# Reading a nanobody interface through its mutants

The target is an anti-sigma factor antagonist from Succinatimonas.

Target sequence: MKITPENFEKYTILTVEGRVDATTAETFYTQTAEFLEKDNKPLLLDFSNLEYISSAGLRSVLKIAKNCQTKHLFFACFALQKPVADVFKFSGFNTIIKIFADKDSAIASLTC

Starting nanobody, numbered sequentially along its chain: EVQLVESGGGLVQAGGSLRLSCVASGITIRDSLMAWYRQPPGNERDWVATIFDEFRLIADSVKGRFTVSRDNAKNTLYLQMNSLEPEDTATYYCWDFEHQIWGQGTLVTVSS

Predicted complex (target, then binder):
Amino acid sequence: MKITPENFEKYTILTVEGRVDATTAETFYTQTAEFLEKDNKPLLLDFSNLEYISSAGLRSVLKIAKNCQTKHLFFACFALQKPVADVFKFSGFNTIIKIFADKDSAIASLTC
Amino acid sequence: EVQLVESGGGLVQAGGSLRLSCVASGITIRDSLMAWYRQPPGNERDWVATIFDEFRLIADSVKGRFTVSRDNAKNTLYLQMNSLEPEDTATYYCWDFEHQIWGQGTLVTVSS
Repeated sequence: MKITPENFEKYTILTVEGRVDATTAETFYTQTAEFLEKDNKPLLLDFSNLEYISSAGLRSVLKIAKNCQTKHLFFACFALQKPVADVFKFSGFNTIIKIFADKDSAIASLTC
Repeated sequence: EVQLVESGGGLVQAGGSLRLSCVASGITIRDSLMAWYRQPPGNERDWVATIFDEFRLIADSVKGRFTVSRDNAKNTLYLQMNSLEPEDTATYYCWDFEHQIWGQGTLVTVSS
């Protein structure tokens, strides 16, 4: 699992690659929380290269979303591959996590 | 062995209430992502509710009428259904994400 940050003036994009499973979910959460604390800006997760997410990974995403909500910061995920999108749909969490088809759609929602 | 057994279904008049139970064995529901689904006659299974940690998610179509809960001591998942309508007629299933298993279902029929 690899996280690559892109820090823009008004938001941060984190590209997440590989698998967020029981062995990587804590690292995913910790690294993401550090960026949120440092930058205190809207956070977008690029899932275009995320191949798998477990229930532990989903728990980490929900904790990040709650942290952003508490800070009144925009949070969204985008470009989910079908297996990962199905996890969010099957769990019903697509009803509380903002999900966009692509980067441009996610960035456009920041101005609304 | 992992097993889910639903109960509590039956015939009820519109406006009535039912509480469904899903008794789990072979897993500990406290640590599980679990959901309720329903399959109306001649239709696909639709997501109804999810419970995971402190999260309680309810489908928009039944929000305000249905609630999901669990009793960890009894290892039992519940679906409380209030203000039932004929459209709620379906076979109701509980589902465990980790093991990807379904119960056998319990039929709920709501009459006018």

All structures and effects on binding described here come from computation, not measurement.

## Phe55Val/Leu57Gln

The starting nanobody is our first reference. In its CDR2 loop, Phe55 rests on target Leu62, and Leu57 on target Phe93 and Ile96. Does Phe55Val/Leu57Gln show enhanced predicted affinity?

Result: No, diminished. The mutant has no reliable pose. A smaller side chain and a polar one probably cover this hydrophobic patch less well, though their effects cannot be separated.

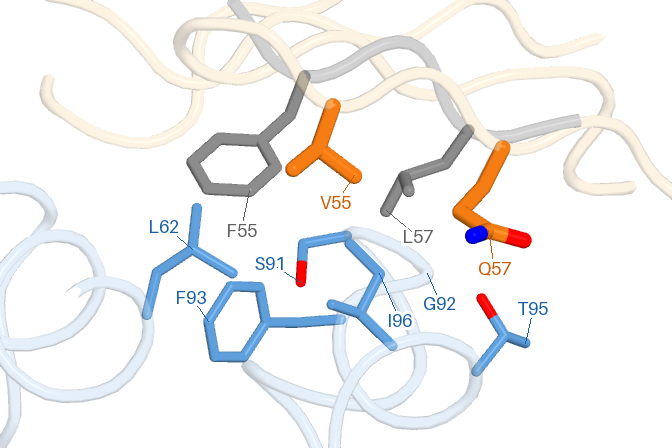
Phe55Val/Leu57Gln near target Leu62, Phe93 and Ile96, with old side chains gray, new ones orange and target residues blue. The close-ups each come from a single predicted structure, whose polar contacts are dashed; only those that persist from model to model count as bonds in the text.

## Thr50His

Binder Thr50, in CDR2, lies against target Ser91 and hydrogen-bonds to its backbone. Is binding gained or reduced with Thr50His?

Result: Sharply reduced, by prediction, and the nanobody cannot be placed with confidence. A histidine ring may be too bulky for a spot where threonine sits close to the target's main chain.

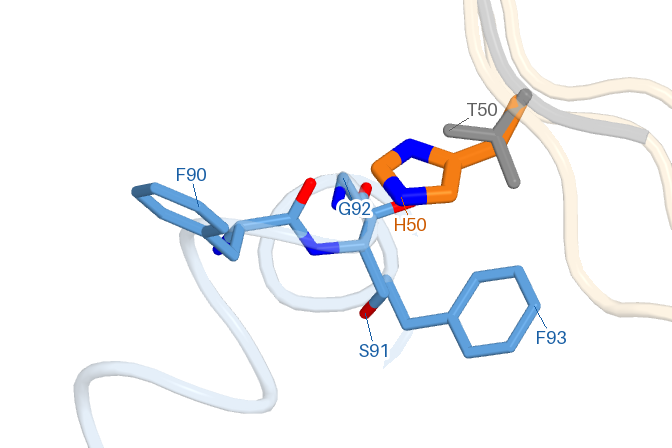
Thr50His laid onto the reference pose, beside target Phe90, Ser91, Gly92 and Phe93.

## Gln100Asn

Binder Gln100, in CDR3, has no lasting contact with the target. Is shortening it to asparagine worthwhile?

Result: Probably, yes. A gain in binding is predicted, and this mutant becomes the reference. Asn100 makes no steady contact either, so the contacts leave the gain unexplained.

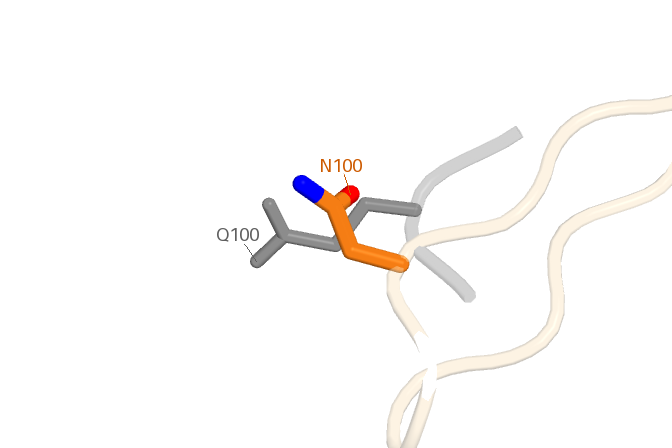
Gln100Asn, with no target residue near enough to draw.

## Leu33Phe

Binder Leu33, in CDR1, nestles against target Ser91 and Phe93. Is Leu33Phe expected to enhance affinity over the reference?

Result: No, it is expected to diminish it greatly. The ring keeps both partners and adds target Ser55 and Leu58, while binder Phe55 loses target Phe93. Touching more need not mean fitting better, and the ring may crowd the interface.

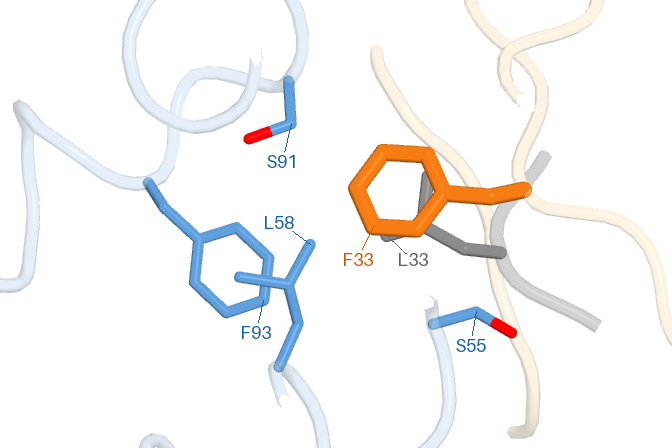
Leu33Phe among target Ser55, Leu58, Ser91 and Phe93.

## Ser32Asp/Glu98Asp

Binder Ser32, in CDR1, has no steady partner, while Glu98, in CDR3, hydrogen-bonds to target Ser55. Is predicted binding gained or reduced with Ser32Asp/Glu98Asp?

Result: Gained, and both changes enter the reference. Asp32 has no steady partner either, Asp98 keeps the hydrogen bond, and the binder's framework Tyr37 now leans on target Phe90. The shorter acid might hold its bond with less flexibility, but either change could be responsible.

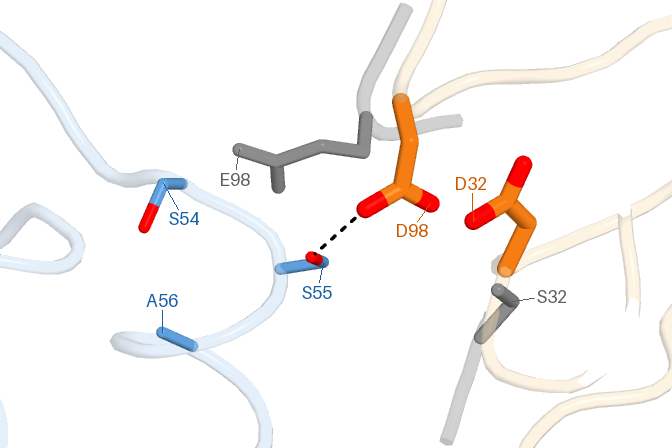
Ser32Asp/Glu98Asp, with target Ser54, Ser55 and Ala56.

## Asp53Gln

Binder Asp53, in CDR2, touches target Arg59 and forms a salt bridge with it. Is a neutral glutamine worth having here?

Result: Probably not; binding is predicted to fall. Gln53 still touches the arginine, but the salt bridge is gone, and binder Phe55 loses target Ile96. The negative charge seems to supply something that polarity alone cannot.

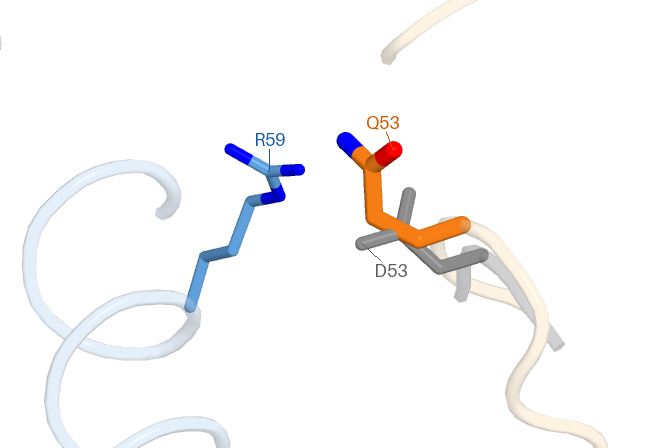
Asp53Gln beside target Arg59.

## Asp53Trp/Phe97Ser

The reference still pairs Asp53 with target Arg59, and its CDR3 residue Phe97 covers target Ser54, Ser55 and Val87. Does Asp53Trp/Phe97Ser enhance modelled affinity?

Result: No, it is greatly diminished. Trp53 lies against the arginine with no salt bridge, and Ser97 hydrogen-bonds to target Ser55 but leaves Val87. Losing both a charge pair and hydrophobic cover probably outweighs the new bond.

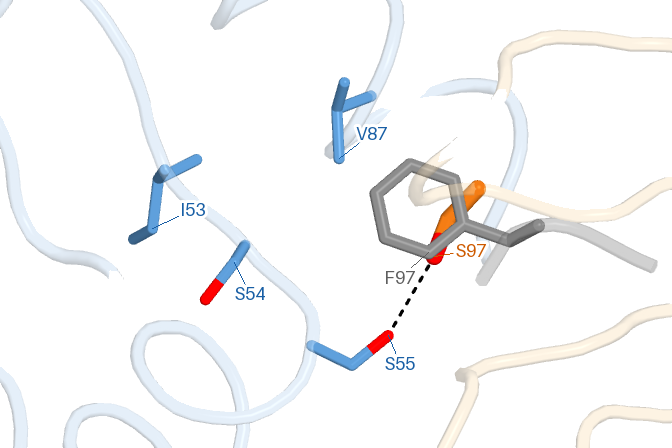
The Phe97Ser change, with target Ile53, Ser54, Ser55 and Val87.

## Arg56Thr

Binder Arg56 sits in CDR2 without any persistent target contact. Is binding gained or reduced with Arg56Thr?

Result: Heavily reduced, according to the prediction. Thr56 has no steady contact either, so the interface offers no explanation. Arginine might support the loop that presents its neighbours, Phe55 and Leu57.

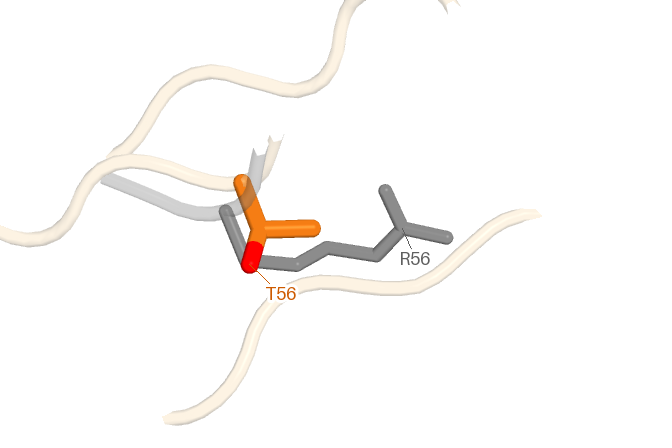
Arg56Thr, with no target residue close enough to show.

## Thr50Tyr/Phe52Tyr

Binder Thr50 bonds to the backbone of target Ser91, and Phe52, also in CDR2, contacts target Ser55, Arg59, Leu62 and Phe93. Would tyrosine at both positions pay off?

Result: Probably not; binding is predicted to fall steeply, and no dependable pose emerges. As with histidine, a ring at position 50 may not fit, though the added hydroxyl at 52 could also contribute.

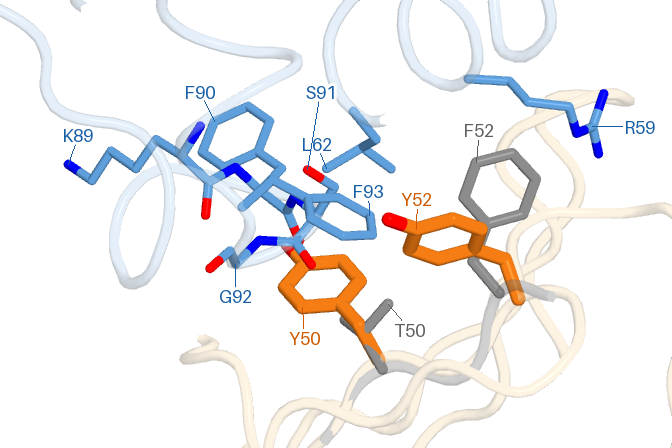
Thr50Tyr/Phe52Tyr laid onto the reference pose, near target Arg59, Leu62 and Lys89 through Phe93.

## Phe55Asp/Phe97Tyr

Binder Phe55 now spans target Leu62, Phe93 and Ile96, while Phe97 meets target Ser54, Ser55 and Val87. Does Phe55Asp/Phe97Tyr show enhanced predicted affinity?

Result: No, diminished. Asp55 keeps Leu62 and forms a salt bridge with target Lys66, but gives up Phe93 and Ile96. Tyr97 retains the old contacts and adds a hydrogen bond to the backbone of target Ile53. The new polar links may not repay the lost hydrophobic packing.

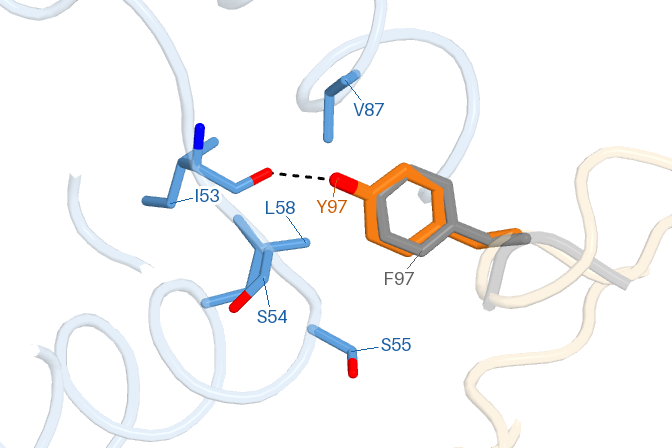
The Phe97Tyr change, with target Ile53, Ser54, Ser55, Leu58 and Val87.

## Phe52Leu

The ring of binder Phe52 reaches target Ser55, Arg59, Leu62 and Phe93. Is computed binding gained or reduced with Phe52Leu?

Result: Reduced. Leu52 keeps Ser55 and Arg59 and picks up target Leu58, but no longer reaches Leu62 or Phe93. Binder Phe55 also trades target Ile96 for Lys63. With the rest of the reference unchanged, leucine seems to fill this space less well.

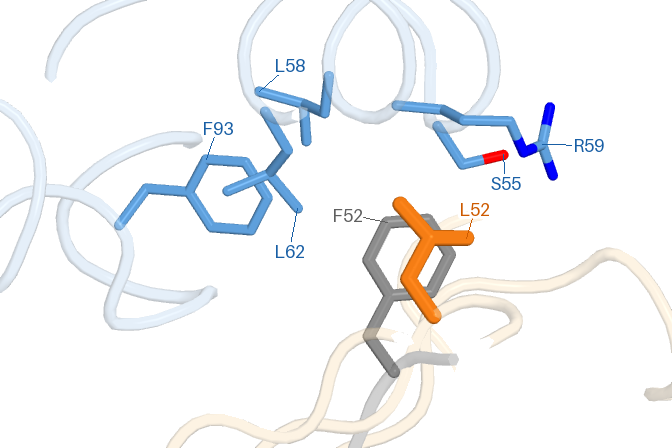
Phe52Leu among target Ser55, Leu58, Arg59, Leu62 and Phe93.

## Leu33Phe/Leu57Gly

Binder Leu33 touches target Ser91 and Phe93, and Leu57 lies over target Gly92, Phe93 and Ile96. Is it worth enlarging one and removing the other's side chain?

Result: Probably not; a large fall in binding is predicted. The pose shifts, Phe33 meets target Leu62 and Phe93, and Gly57 only grazes Ile96. Leu33Phe already fared badly alone, so the glycine's share is uncertain.

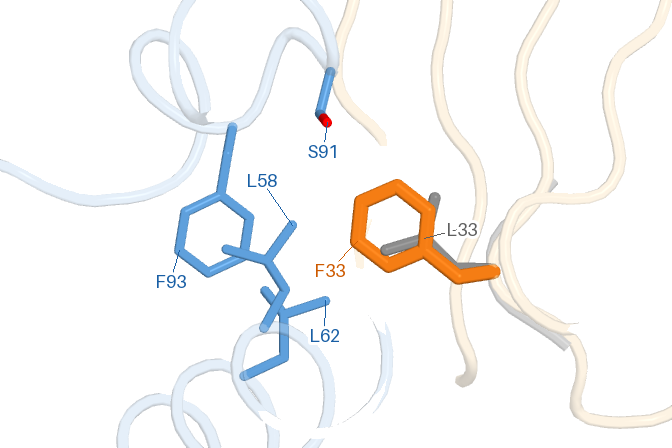
The Leu33Phe change, with the old binder laid onto the new pose, near target Leu58, Leu62, Ser91 and Phe93.

## Phe52Leu/Phe97Leu

In the reference, Phe52 contacts target Ser55, Arg59, Leu62 and Phe93, and Phe97 contacts target Ser54, Ser55 and Val87. Does leucine at both positions enhance predicted affinity?

Result: Yes, enhanced, and the pair joins the reference. Leu52 rests on target Leu58 and Arg59, and Leu97 on Val87. Target Ser55 gains a hydrogen bond with the backbone of binder Leu33, and its own backbone now bonds to binder Asp98.

Removing both rings may let Ser55 settle closer to these partners. Since Phe52Leu alone fared worse, Phe97Leu makes the difference in this setting, although it is not tested by itself.

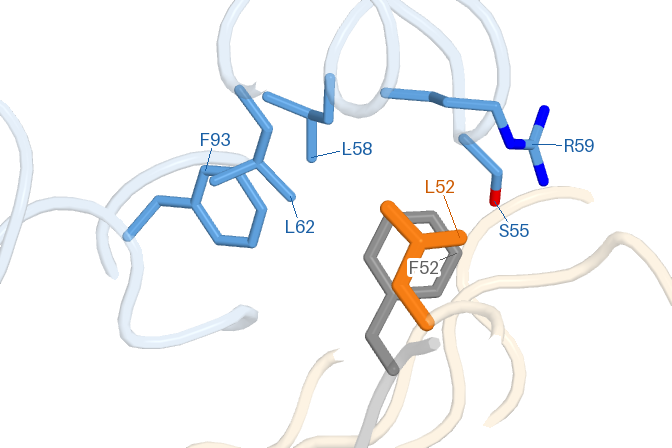
The Phe52Leu change, with target Ser55, Leu58, Arg59, Leu62 and Phe93.

## Ala35Asp/Phe55Val

Binder Ala35, in CDR1, just brushes target Phe90, and Phe55 covers target Leu62, Phe93 and Ile96. Is binding gained or reduced with Ala35Asp/Phe55Val?

Result: Strongly reduced, in the prediction. The nanobody adopts a different pose, where Asp35 forms a salt bridge with target Arg59 and Val55 keeps Phe93 and Ile96 but loses Leu62. A charge beside the hydrophobic Phe90 may disfavor the original arrangement, and the smaller valine may add to the cost.

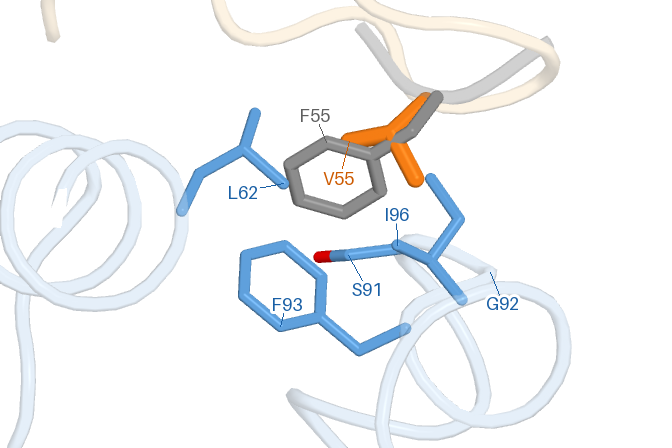
The Phe55Val change, with the old binder laid onto the new pose, near target Leu62, Ser91, Gly92, Phe93 and Ile96.

## Leu57Phe/Asp98Glu

Binder Leu57 now touches target Gly92 and Ile96, while Asp98 hydrogen-bonds to both the side chain and backbone of target Ser55. Are larger residues worthwhile at these positions?

Result: Probably not; binding is predicted to drop sharply. Glu98 preserves the bonds to Ser55. Phe57 contacts target Leu62 and Ile96, while binder Phe55 loses target Phe93 and Ile96. The new ring may displace its neighbour, but a cost from the longer acid cannot be excluded.

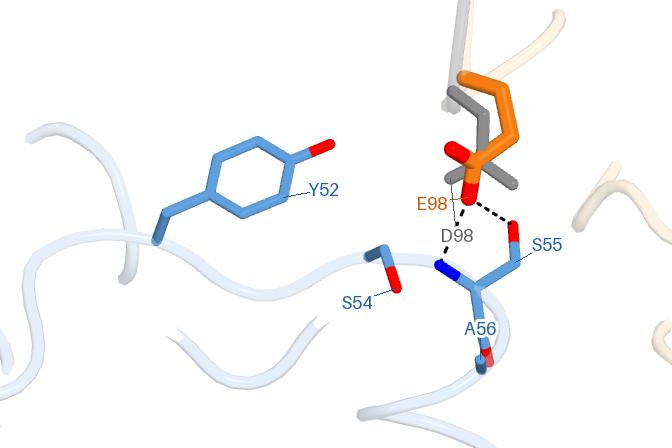
The Asp98Glu change, with target Tyr52, Ser54, Ser55 and Ala56.

## Trp95Tyr/Asp98Trp

In CDR3, binder Trp95 sits against target Phe90, and Asp98 bonds to target Ser55. Does Trp95Tyr/Asp98Trp show enhanced predicted affinity?

Result: No, greatly diminished. Tyr95 has no steady target contact. Trp98 spreads across target Ser54, Ser55, Leu58 and Val87, but the hydrogen bonds to Ser55 vanish, including the one from binder Leu33. Broad packing probably cannot make up for those bonds and the lost Phe90 contact together.

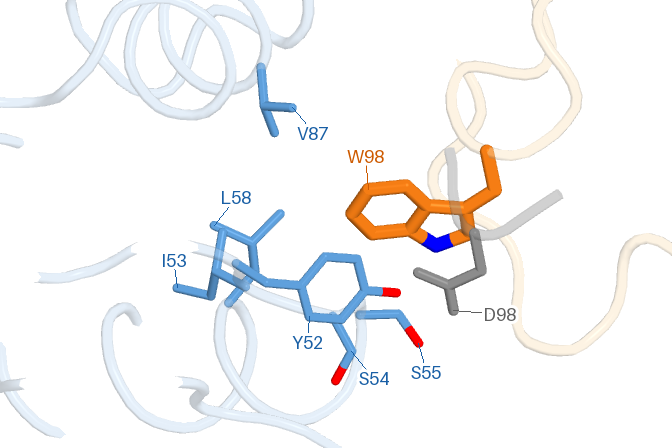
The Asp98Trp change, with target Tyr52 through Ser55, Leu58 and Val87.

## The resulting nanobody

The best design carries Ser32Asp/Phe52Leu/Phe97Leu/Glu98Asp/Gln100Asn. It is predicted to bind far better than the starting nanobody, through a confidently modelled interface.

Final sequence: EVQLVESGGGLVQAGGSLRLSCVASGITIRDDLMAWYRQPPGNERDWVATILDEFRLIADSVKGRFTVSRDNAKNTLYLQMNSLEPEDTATYYCWDLDHNIWGQGTLVTVSS

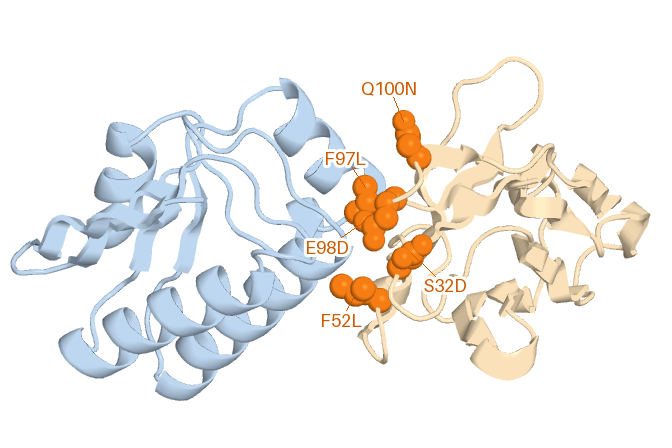
The whole final complex, with the target pale blue, the binder pale orange and side chains that differ from the start as orange spheres.

## What this target wants

The predictions favor hydrophobic side chains of well-matched size. Binder Phe55 covers target Leu62, Phe93 and Ile96, with Leu57 alongside on Gly92 and Ile96, and Leu33 on Ser91 and Phe93. Binder Trp95 and Tyr37 hold target Phe90, while Trp47 meets Ser91 and Gly92. Leucines at binder positions 52 and 97 are favored as a pair, against target Leu58, Arg59 and Val87.

They also favor specific polar partners: a small Thr50 for the backbone of target Ser91, a negative Asp53 for target Arg59, and Asp98 with the Leu33 backbone for target Ser55. Binder Arg56 and Asn100 are preferred for reasons the contacts do not reveal.

The modelled outcomes argue against rings at binder positions 33 and 50, and against losing the charge at 53. From combined changes, they more tentatively warn against a charge at 35, smaller or polar residues at 55, and replacing Leu57, Trp95 or Asp98. An added hydrogen bond or salt bridge is not predicted to be enough when it costs the packing around it.